User: I want to learn what improves a nanobody against a putative transcriptional regulator from Thiovulum sp. ES. Here are the two starting sequences, and my first question is which surface the binder covers.
Target: MEQKEAKNEENLVKKTCRELGITQKELAEYFGVTPKAVSNWATQKHKLPTNFYFLIDLIKTQRKYNSLMNAINNH
Starting nanobody: QVQLQESGGGLVQPGGSLRLSCAASGSTVSDGVVGWYRQAPGKQREPVAISMRGGRTLYAEPVKGRFTISRDNAQNKVYLQMNSLKPEDTAVYYCWLTLAEEGGESWGQGTQVTVSS

The two are predicted to dock like this:
């Protein structure tokens, strides 16, 4: 019961894609890996790579920078 | 079975330079996403630089403009050129590889870099 709900909440690949508003294919492109590699992470065939959170943080940082630059340029 | 071995660490004065090497065996660096992490005493391990398959590179903000990651596919090595070193760059530096086709990762044992007068 708790594992069923935790499993849905603990699918970090799916959760990350939702938070970023991107597909798993787009996530693969950001990581520079194949969609199969992302699928292996999502199904826990392989552990998430240690750089997973670093790349996610960089994507978030780049999006904040782009939003700031758009606001400045549109001023 | 991928194995990674770092070298090139040492003691250097502030403002100095070092080049770290990472030798790979059991796979080629061209098959993967490669990078460097570091861990300073009492801190969490943090990424430094990443080289994607296809040549795109990413750097952590504190090292941007000072560090350069590169590959040598012929020698199956990854390098980290570190310029304008600061005491806050003191850490153990680890080489890292994820295979792009299936997503498995490997780590080196680390090489110590100490930036001090």
């Amino acid at each position: 019961m708790e594992q069923k709900e935790a499993k849905n909440e603990e699918n970090l690949v799916k959760k990350t894609c939702r938070e970023l508003g991107i597909t798993q294919k787009e996530l693969a492109e950001y990581f520079g890996v194949t969609p199969k590699a992302v699928s292996n992470w999502a199904t826990q065939k392989h552990k998430l790579p240690t750089n997973f959170y670093f790349l996610i943080d960089l994507i978030k940082t780049q999006r904040k920078y782009n939003s700031l630059m758009n606001a400045i340029n549109n001023h | 079975q991928v194995q990674l071995q770092e070298s090139g660490g040492g003691l250097v004065q502030p403002g100095g330079s070092l080049r770290l090497s990472c030798a790979a065996s059991g796979s080629t660096v061209s098959d993967g996403v490669v990078g460097w992490y570091r861990q300073a005493p009492g801190k969490q391990r943090e990424p430094v630089a990443i080289s994607m398959r296809g040549g795109r590179t990413l750097y952590a903000e504190p090292v941007k403009g000072r560090f350069t990651i590169s590959r040598d596919n012929a020698q199956n090595k990854v390098y980290l050129q570190m310029n304008s070193l600061k005491p806050e760059d003191t850490a153990v530096y680890y080489c890292w590889l994820t295979l792009a086709e299936e997503g498995g990762e490997s780590w080196g044992q680390g090489t110590q870099v100490t930036v001090s007068s």

Reply: In the predicted complex, the binder covers a patch made of helices and the loops between them. Its second binding loop (CDR2) and nearby framework lie mostly against the target's Asn51, Phe54, Leu55 and Leu58, with Met52 also reaching target Phe31. Its third loop (CDR3) runs past target Val33, Thr34, Asn40, Trp41, His46, Pro49 and Thr50. The patch is largely greasy, with lysines around it. Residues are numbered sequentially along each chain. Both the structures and the verdicts on binding here are computed, not measured, so real binding remains unknown.

User: Start in CDR3. What does E101I do, trading a charged side chain for a greasy one?

Reply: The swap is predicted to be tolerated, with affinity about level, so the current lead stays the starting design. Binder Glu101 holds target Thr34 through a backbone hydrogen bond, and Ile101 keeps it. The side chain probably matters little here because the listed contact belongs to the backbone.

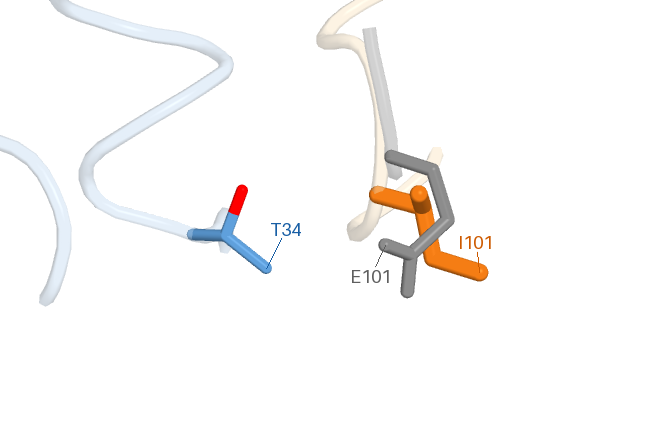
Close-up of E101I beside target Thr34, with the old side chain in gray, the new one in orange and the target in blue. Each close-up shows one of several predicted models, with close polar atoms joined by dashes; only those that persist from model to model count as bonds in the text.

User: Two positions along sits Gly103, with no side chain at all. What about G103S?

Reply: Predicted affinity decreases, and the current lead is unchanged. Gly103 makes a backbone hydrogen bond to target Trp41. With Ser103, the model finds no dependable placement, so that contact can't be counted on. Serine is small, but it may still be more than this tight spot accepts.

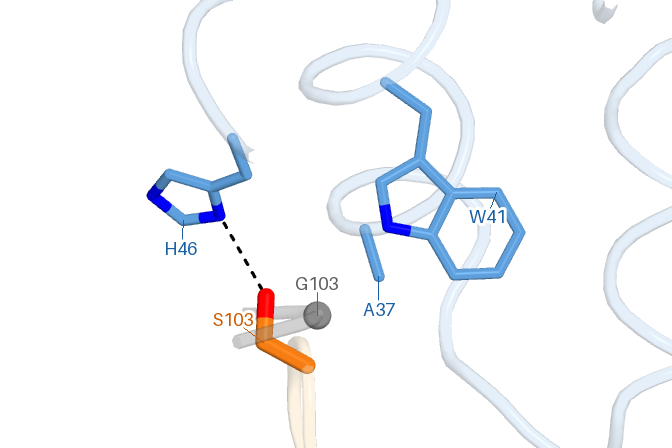
Close-up of G103S near target Ala37, Trp41 and His46.

User: Ala100 is small and touches target Val33. How does A100L, a larger greasy residue, fare?

Reply: This variant is inferior by the score, so Ala100 stays. Alanine rests on target Val33 and forms backbone hydrogen bonds with Thr34. The leucine has no reliable modelled position. Its extra bulk is the likely problem, since both residues are nonpolar.

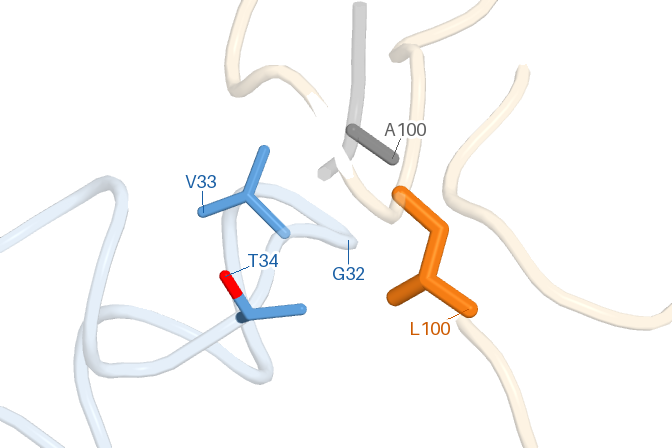
Close-up of A100L near target Gly32, Val33 and Thr34.

User: Move to CDR2, where the binder's Leu58 meets the target's own Leu58. What happens with L58K?

Reply: It is predicted to be harmless, neither gaining nor losing noticeably, and the current lead stands. Lys58 still lies against target Leu58, adds contact with Phe54 and forms a salt bridge with Asp57. The new charge pairing may be offset by the cost of putting a charged group in greasy surroundings.

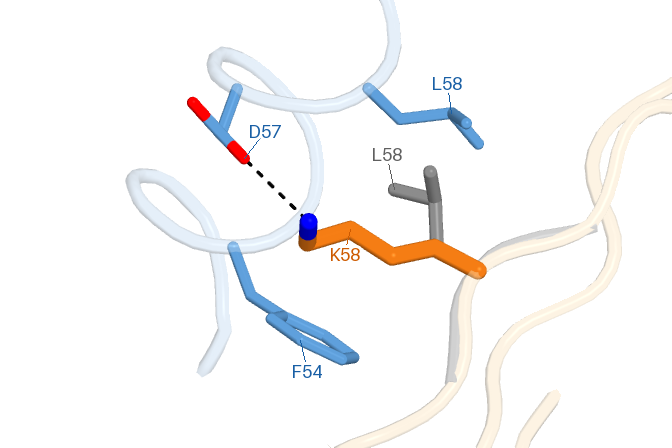
Close-up of L58K near target Phe54, Asp57 and Leu58, with the old binder laid onto the new pose.

User: Arg56 is also in CDR2. Does R56K, which keeps the positive charge, change anything?

Reply: Hardly: the swap is predicted to be tolerated at roughly equal affinity, and it is not carried forward. Arg56 only grazes target Tyr30, while Lys56 only grazes Gln62. Exchanging one slight contact for another, with the charge preserved, fits a flat result.

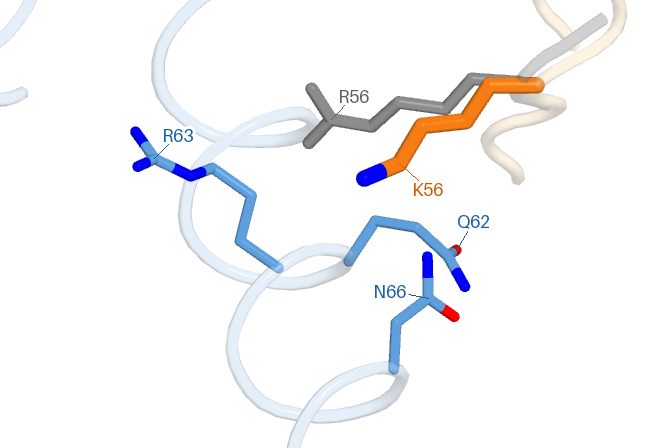
Close-up of R56K near target Gln62, Arg63 and Asn66, with the old binder laid onto the new pose.

User: Met52 lies against target Phe31 and Leu55. What does M52F do?

Reply: M52F is predicted to be advantageous, and it becomes the current lead. Phe52 covers the same two residues, Phe31 and Leu55, while the side chain of binder Arg56 gains a hydrogen bond to the backbone of target Tyr30. An aromatic ring plausibly suits a neighbor that is itself aromatic.

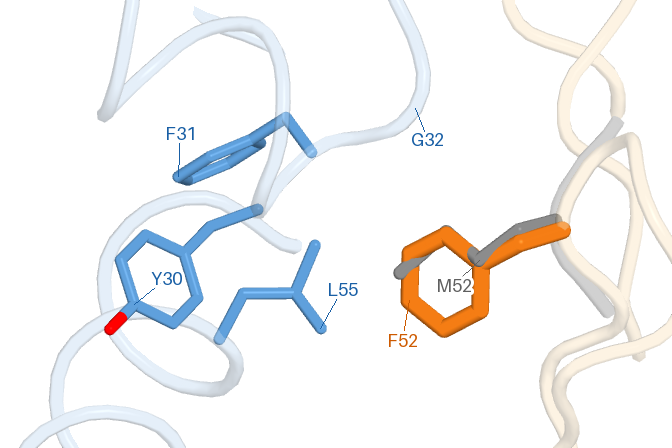
Close-up of M52F near target Tyr30, Phe31, Gly32 and Leu55.

User: With Phe52 in place, look next door at Arg53, which grazes target Gly32 and Thr34. What about R53Y?

Reply: The swap is predicted to weaken binding, so the current lead keeps Arg53. The arginine's contacts are slight, yet the tyrosine has no trustworthy pose at all. Losing the positive charge may matter, though such light contacts don't settle the point.

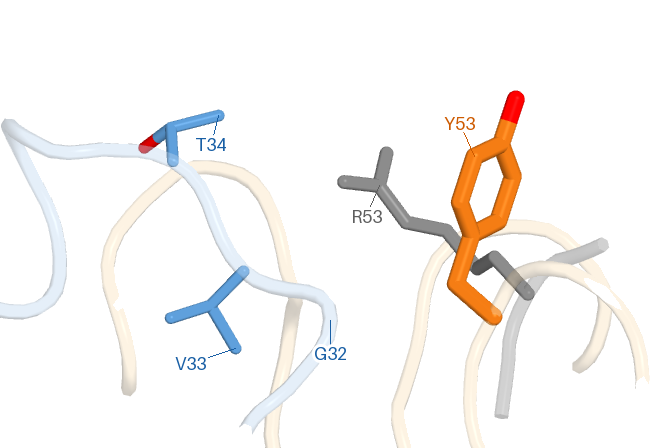
Close-up of R53Y near target Gly32, Val33 and Thr34.

User: Does A100L look different now that Phe52 is there?

Reply: No, it is again predicted to be harmful, and Ala100 remains. In this background too, alanine touches target Val33 and bonds with Thr34 through its backbone, whereas the leucine's position is uncertain. Excess size is still the simplest inference.

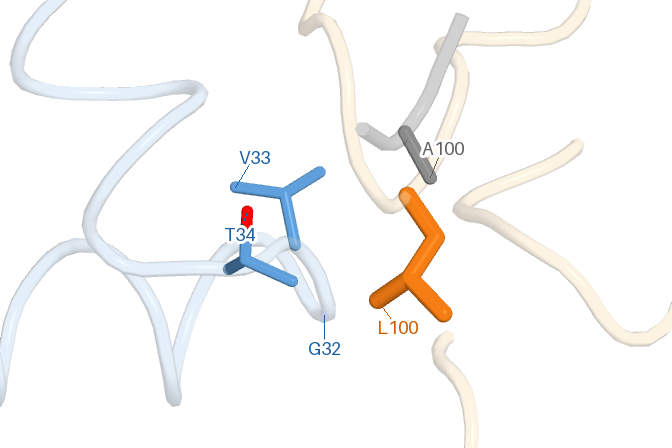
Close-up of A100L in the Phe52 background, near target Gly32, Val33 and Thr34.

User: Back to position 53 with something small and polar: R53S?

Reply: By the score this variant is inferior, and Arg53 is kept. Ser53 grazes only target Gly32, losing the light touch on Thr34. Binder Ile50 gains contact with Asn51, but that doesn't rescue the prediction. Like tyrosine, serine lacks arginine's charge, and it is also much shorter.

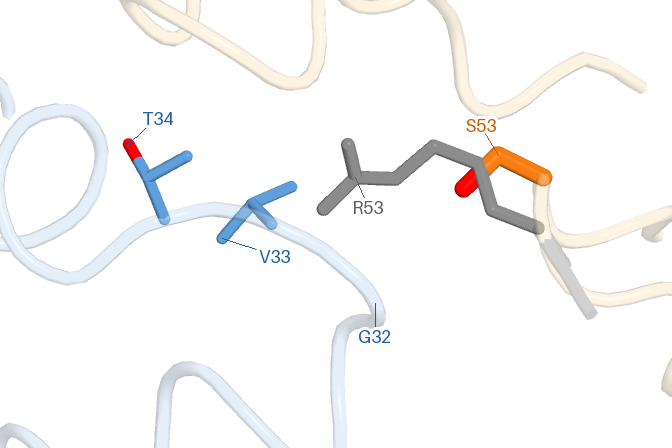
Close-up of R53S near target Gly32, Val33 and Thr34.

User: In CDR3, Leu99 just brushes target Val33. What does L99D do, putting a negative charge there?

Reply: Predicted affinity increases, and L99D joins M52F in the current lead. Asp99 itself still only brushes Val33. The changes are next door: binder Glu101 gains backbone hydrogen bonding with target Ala37, and Glu102 leaves His46 to form a salt bridge with Lys36. A negative charge may suit this lysine-bearing side of the target, although Asp99 has no salt bridge of its own.

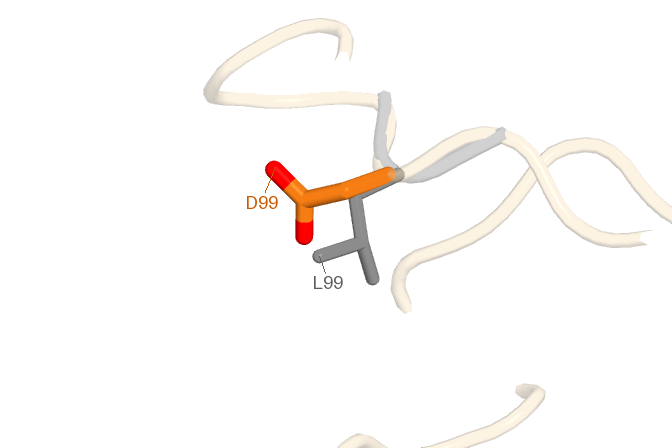
Close-up of L99D, where no target residue is close enough to be drawn.

User: Now test position 52 in reverse. What does F52M do in this background?

Reply: Going back is predicted to be damaging, so Phe52 stays. Met52 touches both Phe31 and Leu55, where Phe52 now touches only Phe31, and binder Tyr37 and Ile50 pick up contacts as well. Against that, binder Val33 loses target Gly32. The contact list therefore doesn't explain the drop, but a preference for an aromatic partner to Phe31 fits both tests here.

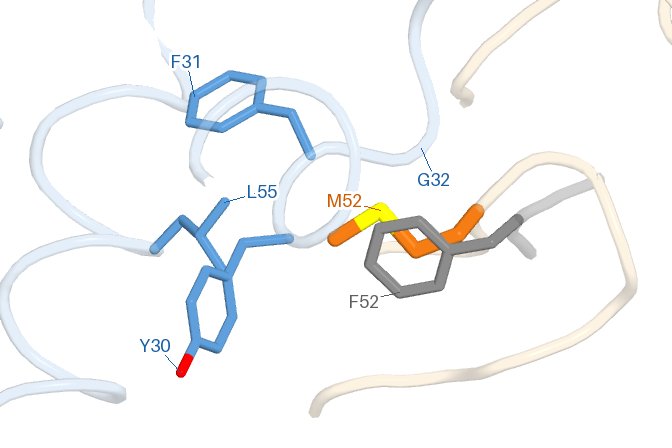
Close-up of F52M near target Tyr30, Phe31, Gly32 and Leu55.

User: Glu101 now bonds through its backbone with both Thr34 and Ala37. How does E101P behave?

Reply: It is predicted to be severely damaging, a large loss, and Glu101 remains. The model can't place Pro101 with confidence. Proline has a rigid ring and no backbone N–H, so it is a poor fit for a position whose contacts run through the backbone. That also agrees with isoleucine being tolerated there earlier.

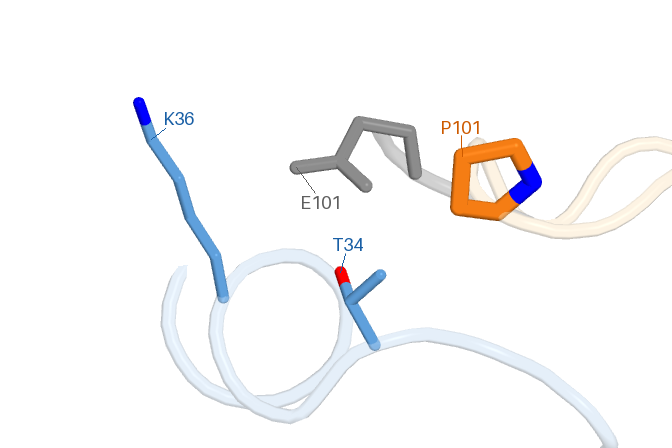
Close-up of E101P near target Thr34 and Lys36.

User: One more option at 53: R53L, greasy rather than polar?

Reply: That swap is also predicted to be harmful, and the current lead keeps its arginine. Arg53 lightly touches target Gly32, Val33 and Thr34, while Leu53 has no lasting contact with the target. Tyrosine, serine and leucine differ in size and polarity but all lack the positive charge, which makes charge the likeliest common thread.

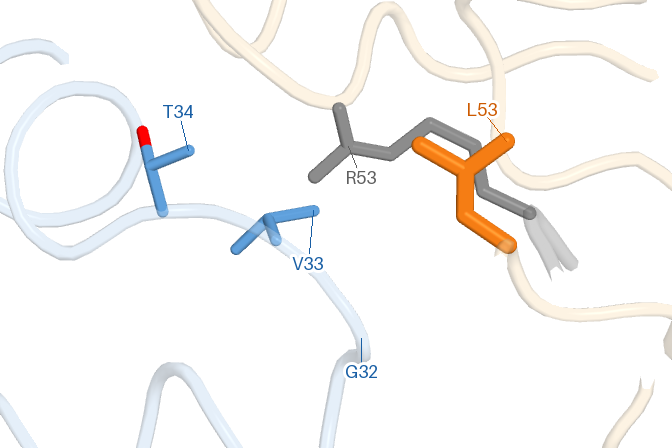
Close-up of R53L near target Gly32, Val33 and Thr34.

User: Thr98 in CDR3 skims target Val33, Trp41 and Pro49. What does T98L do?

Reply: T98L is superior by the score and is carried forward with M52F and L99D. Leu98 rests firmly against all three residues that threonine only skimmed. Binder Tyr37 loses contact with Asn51 and Ile50 loses Leu55, but the prediction still improves. A larger, nonpolar side chain suits this greasy pocket.

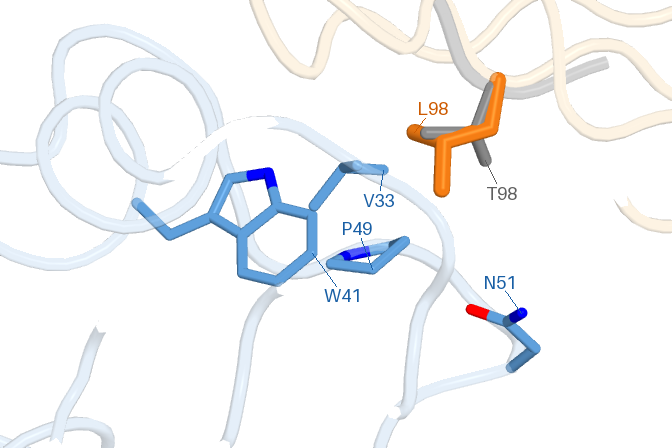
Close-up of T98L near target Val33, Trp41, Pro49 and Asn51.

User: With Leu98 as a neighbor, is A100L any more acceptable?

Reply: It is still predicted to weaken binding, and Ala100 stays. This time the leucine is placed clearly and keeps every listed contact, including Val33 and the backbone bonds with Thr34. The contacts therefore don't account for the loss. Strain from the added bulk is possible, but the model doesn't show it directly.

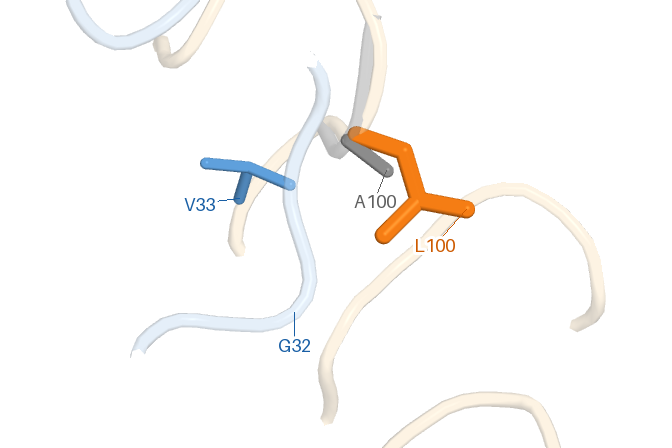
Close-up of A100L in the Leu98 background, near target Gly32 and Val33.

User: Gly104 only grazes target His46. Would G104Y, with its large ring, matter?

Reply: Not by this prediction: affinity is about even, the swap is tolerated, and the current lead is unchanged. Tyr104 does settle against His46, so contact increases. That extra contact seems to bring little net benefit, perhaps because His46 sits at the rim.

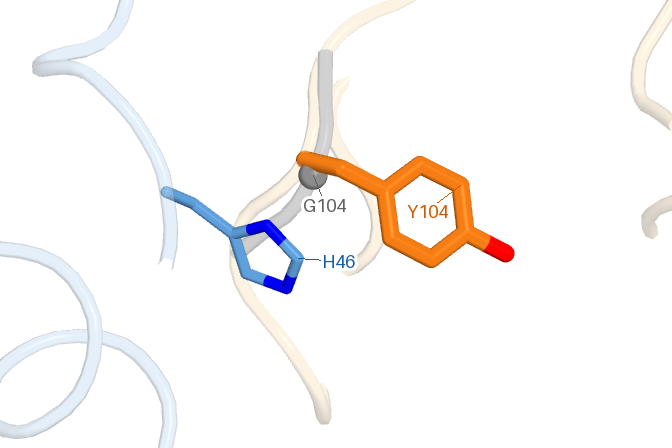
Close-up of G104Y near target His46.

User: Return to Leu98. What happens with L98D, a charged residue in that pocket?

Reply: The swap is predicted to be highly damaging, with a large fall in affinity, so Leu98 stays. Leucine lies on Val33, Trp41 and Pro49, whereas Asp98 has no dependable pose. A negative charge is poorly matched to these mostly nonpolar neighbors.

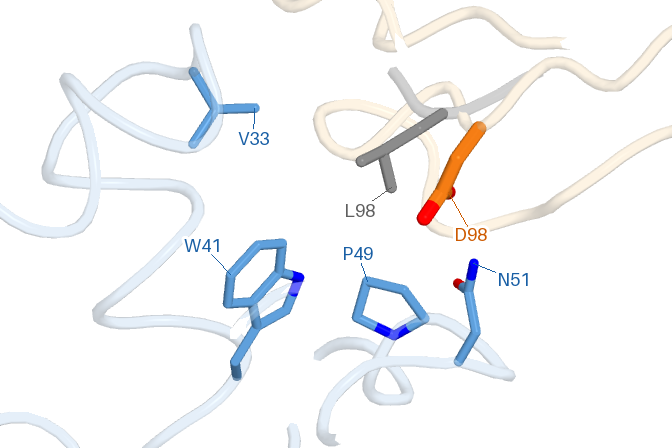
Close-up of L98D near target Val33, Trp41, Pro49 and Asn51.

User: And L98N, about the same size and polar but uncharged?

Reply: Predicted affinity decreases here too, though less steeply than with aspartate, and Leu98 is kept. Asn98 merely skims the three residues that leucine covers. Since asparagine is close to leucine in size, polarity is the likely fault, and charge appears to make it worse.

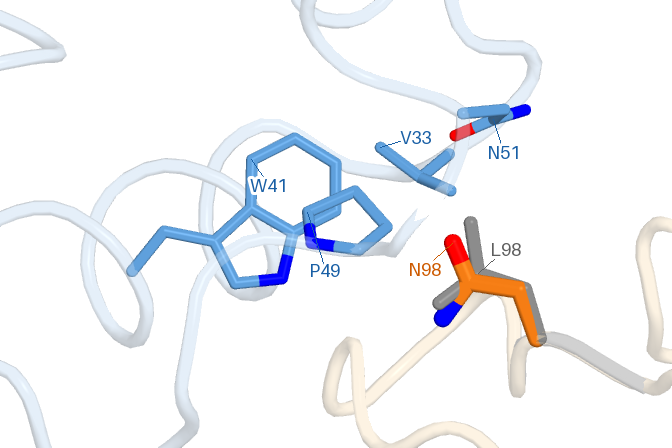
Close-up of L98N near target Val33, Trp41, Pro49 and Asn51.

User: Finally, binder Leu58 again, this time trimmed: L58A?

Reply: This variant is predicted to be damaging, and the current lead keeps Leu58. Ala58 only skims the target's Leu58, and a regained contact between binder Tyr37 and Asn51 doesn't make up for it. The short side chain probably leaves the greasy surface poorly covered. Lysine, which is longer, held level at this position.

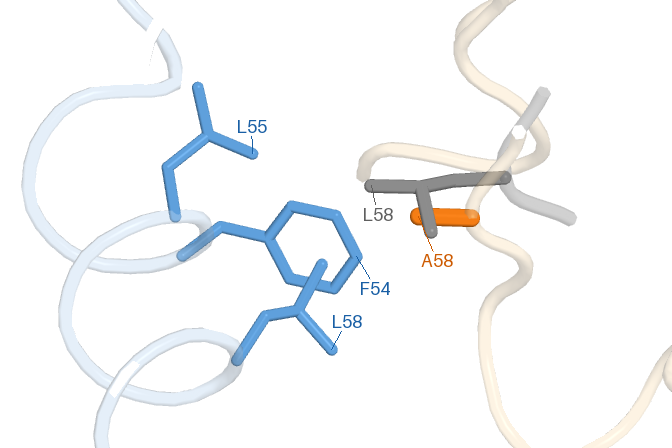
Close-up of L58A near target Phe54, Leu55 and Leu58.

User: Which design comes out on top, and how far is it from the start?

Reply: The best is the starting nanobody with M52F/T98L/L99D, predicted to bind far better than the start. Its modelled interface is held with moderate confidence.
Final nanobody: QVQLQESGGGLVQPGGSLRLSCAASGSTVSDGVVGWYRQAPGKQREPVAISFRGGRTLYAEPVKGRFTISRDNAQNKVYLQMNSLKPEDTAVYYCWLLDAEEGGESWGQGTQVTVSS

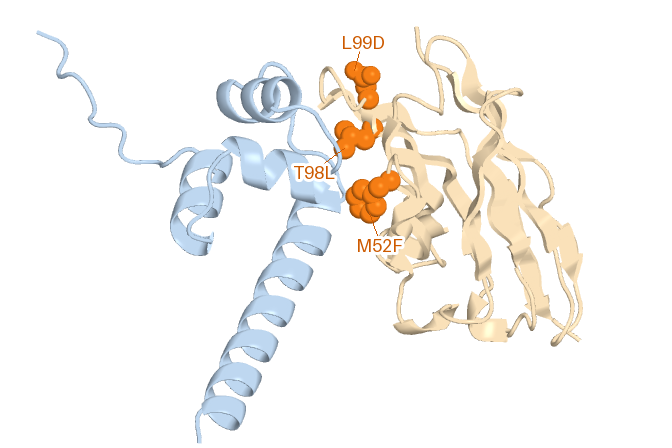
The whole final complex, with the target in pale blue, the binder in pale orange and the side chains that differ from the start as orange spheres.

User: So what does this target want from a binder?

Reply: The predictions favor greasy side chains at three binder positions: an aromatic at 52 against target Phe31, leucine at 98 over Val33, Trp41 and Pro49, and a side chain long enough at 58 to cover the target's Leu58. Leucine and lysine score alike at 58, while alanine falls short.

They favor keeping position 100 small, as leucine loses in every background tried. Position 103 is best left as glycine, on the evidence of one swap. At 101 the backbone does the work, so isoleucine is tolerated but proline is not.

Charge matters around the edges. Arginine at 53 beats all three uncharged replacements, though its contacts are too light to say why. Aspartate at 99 helps, perhaps by suiting the nearby lysines, and Glu102 pairs with Lys36 and Lys45 in the final model. Glu105, which bonds to Thr50, was never varied, so its importance is only suggested.

Above all, avoid polar or charged groups at 98, bulk at 100 and proline at 101. Positions 56 and 104 look more forgiving, judging by the single swap tried at each.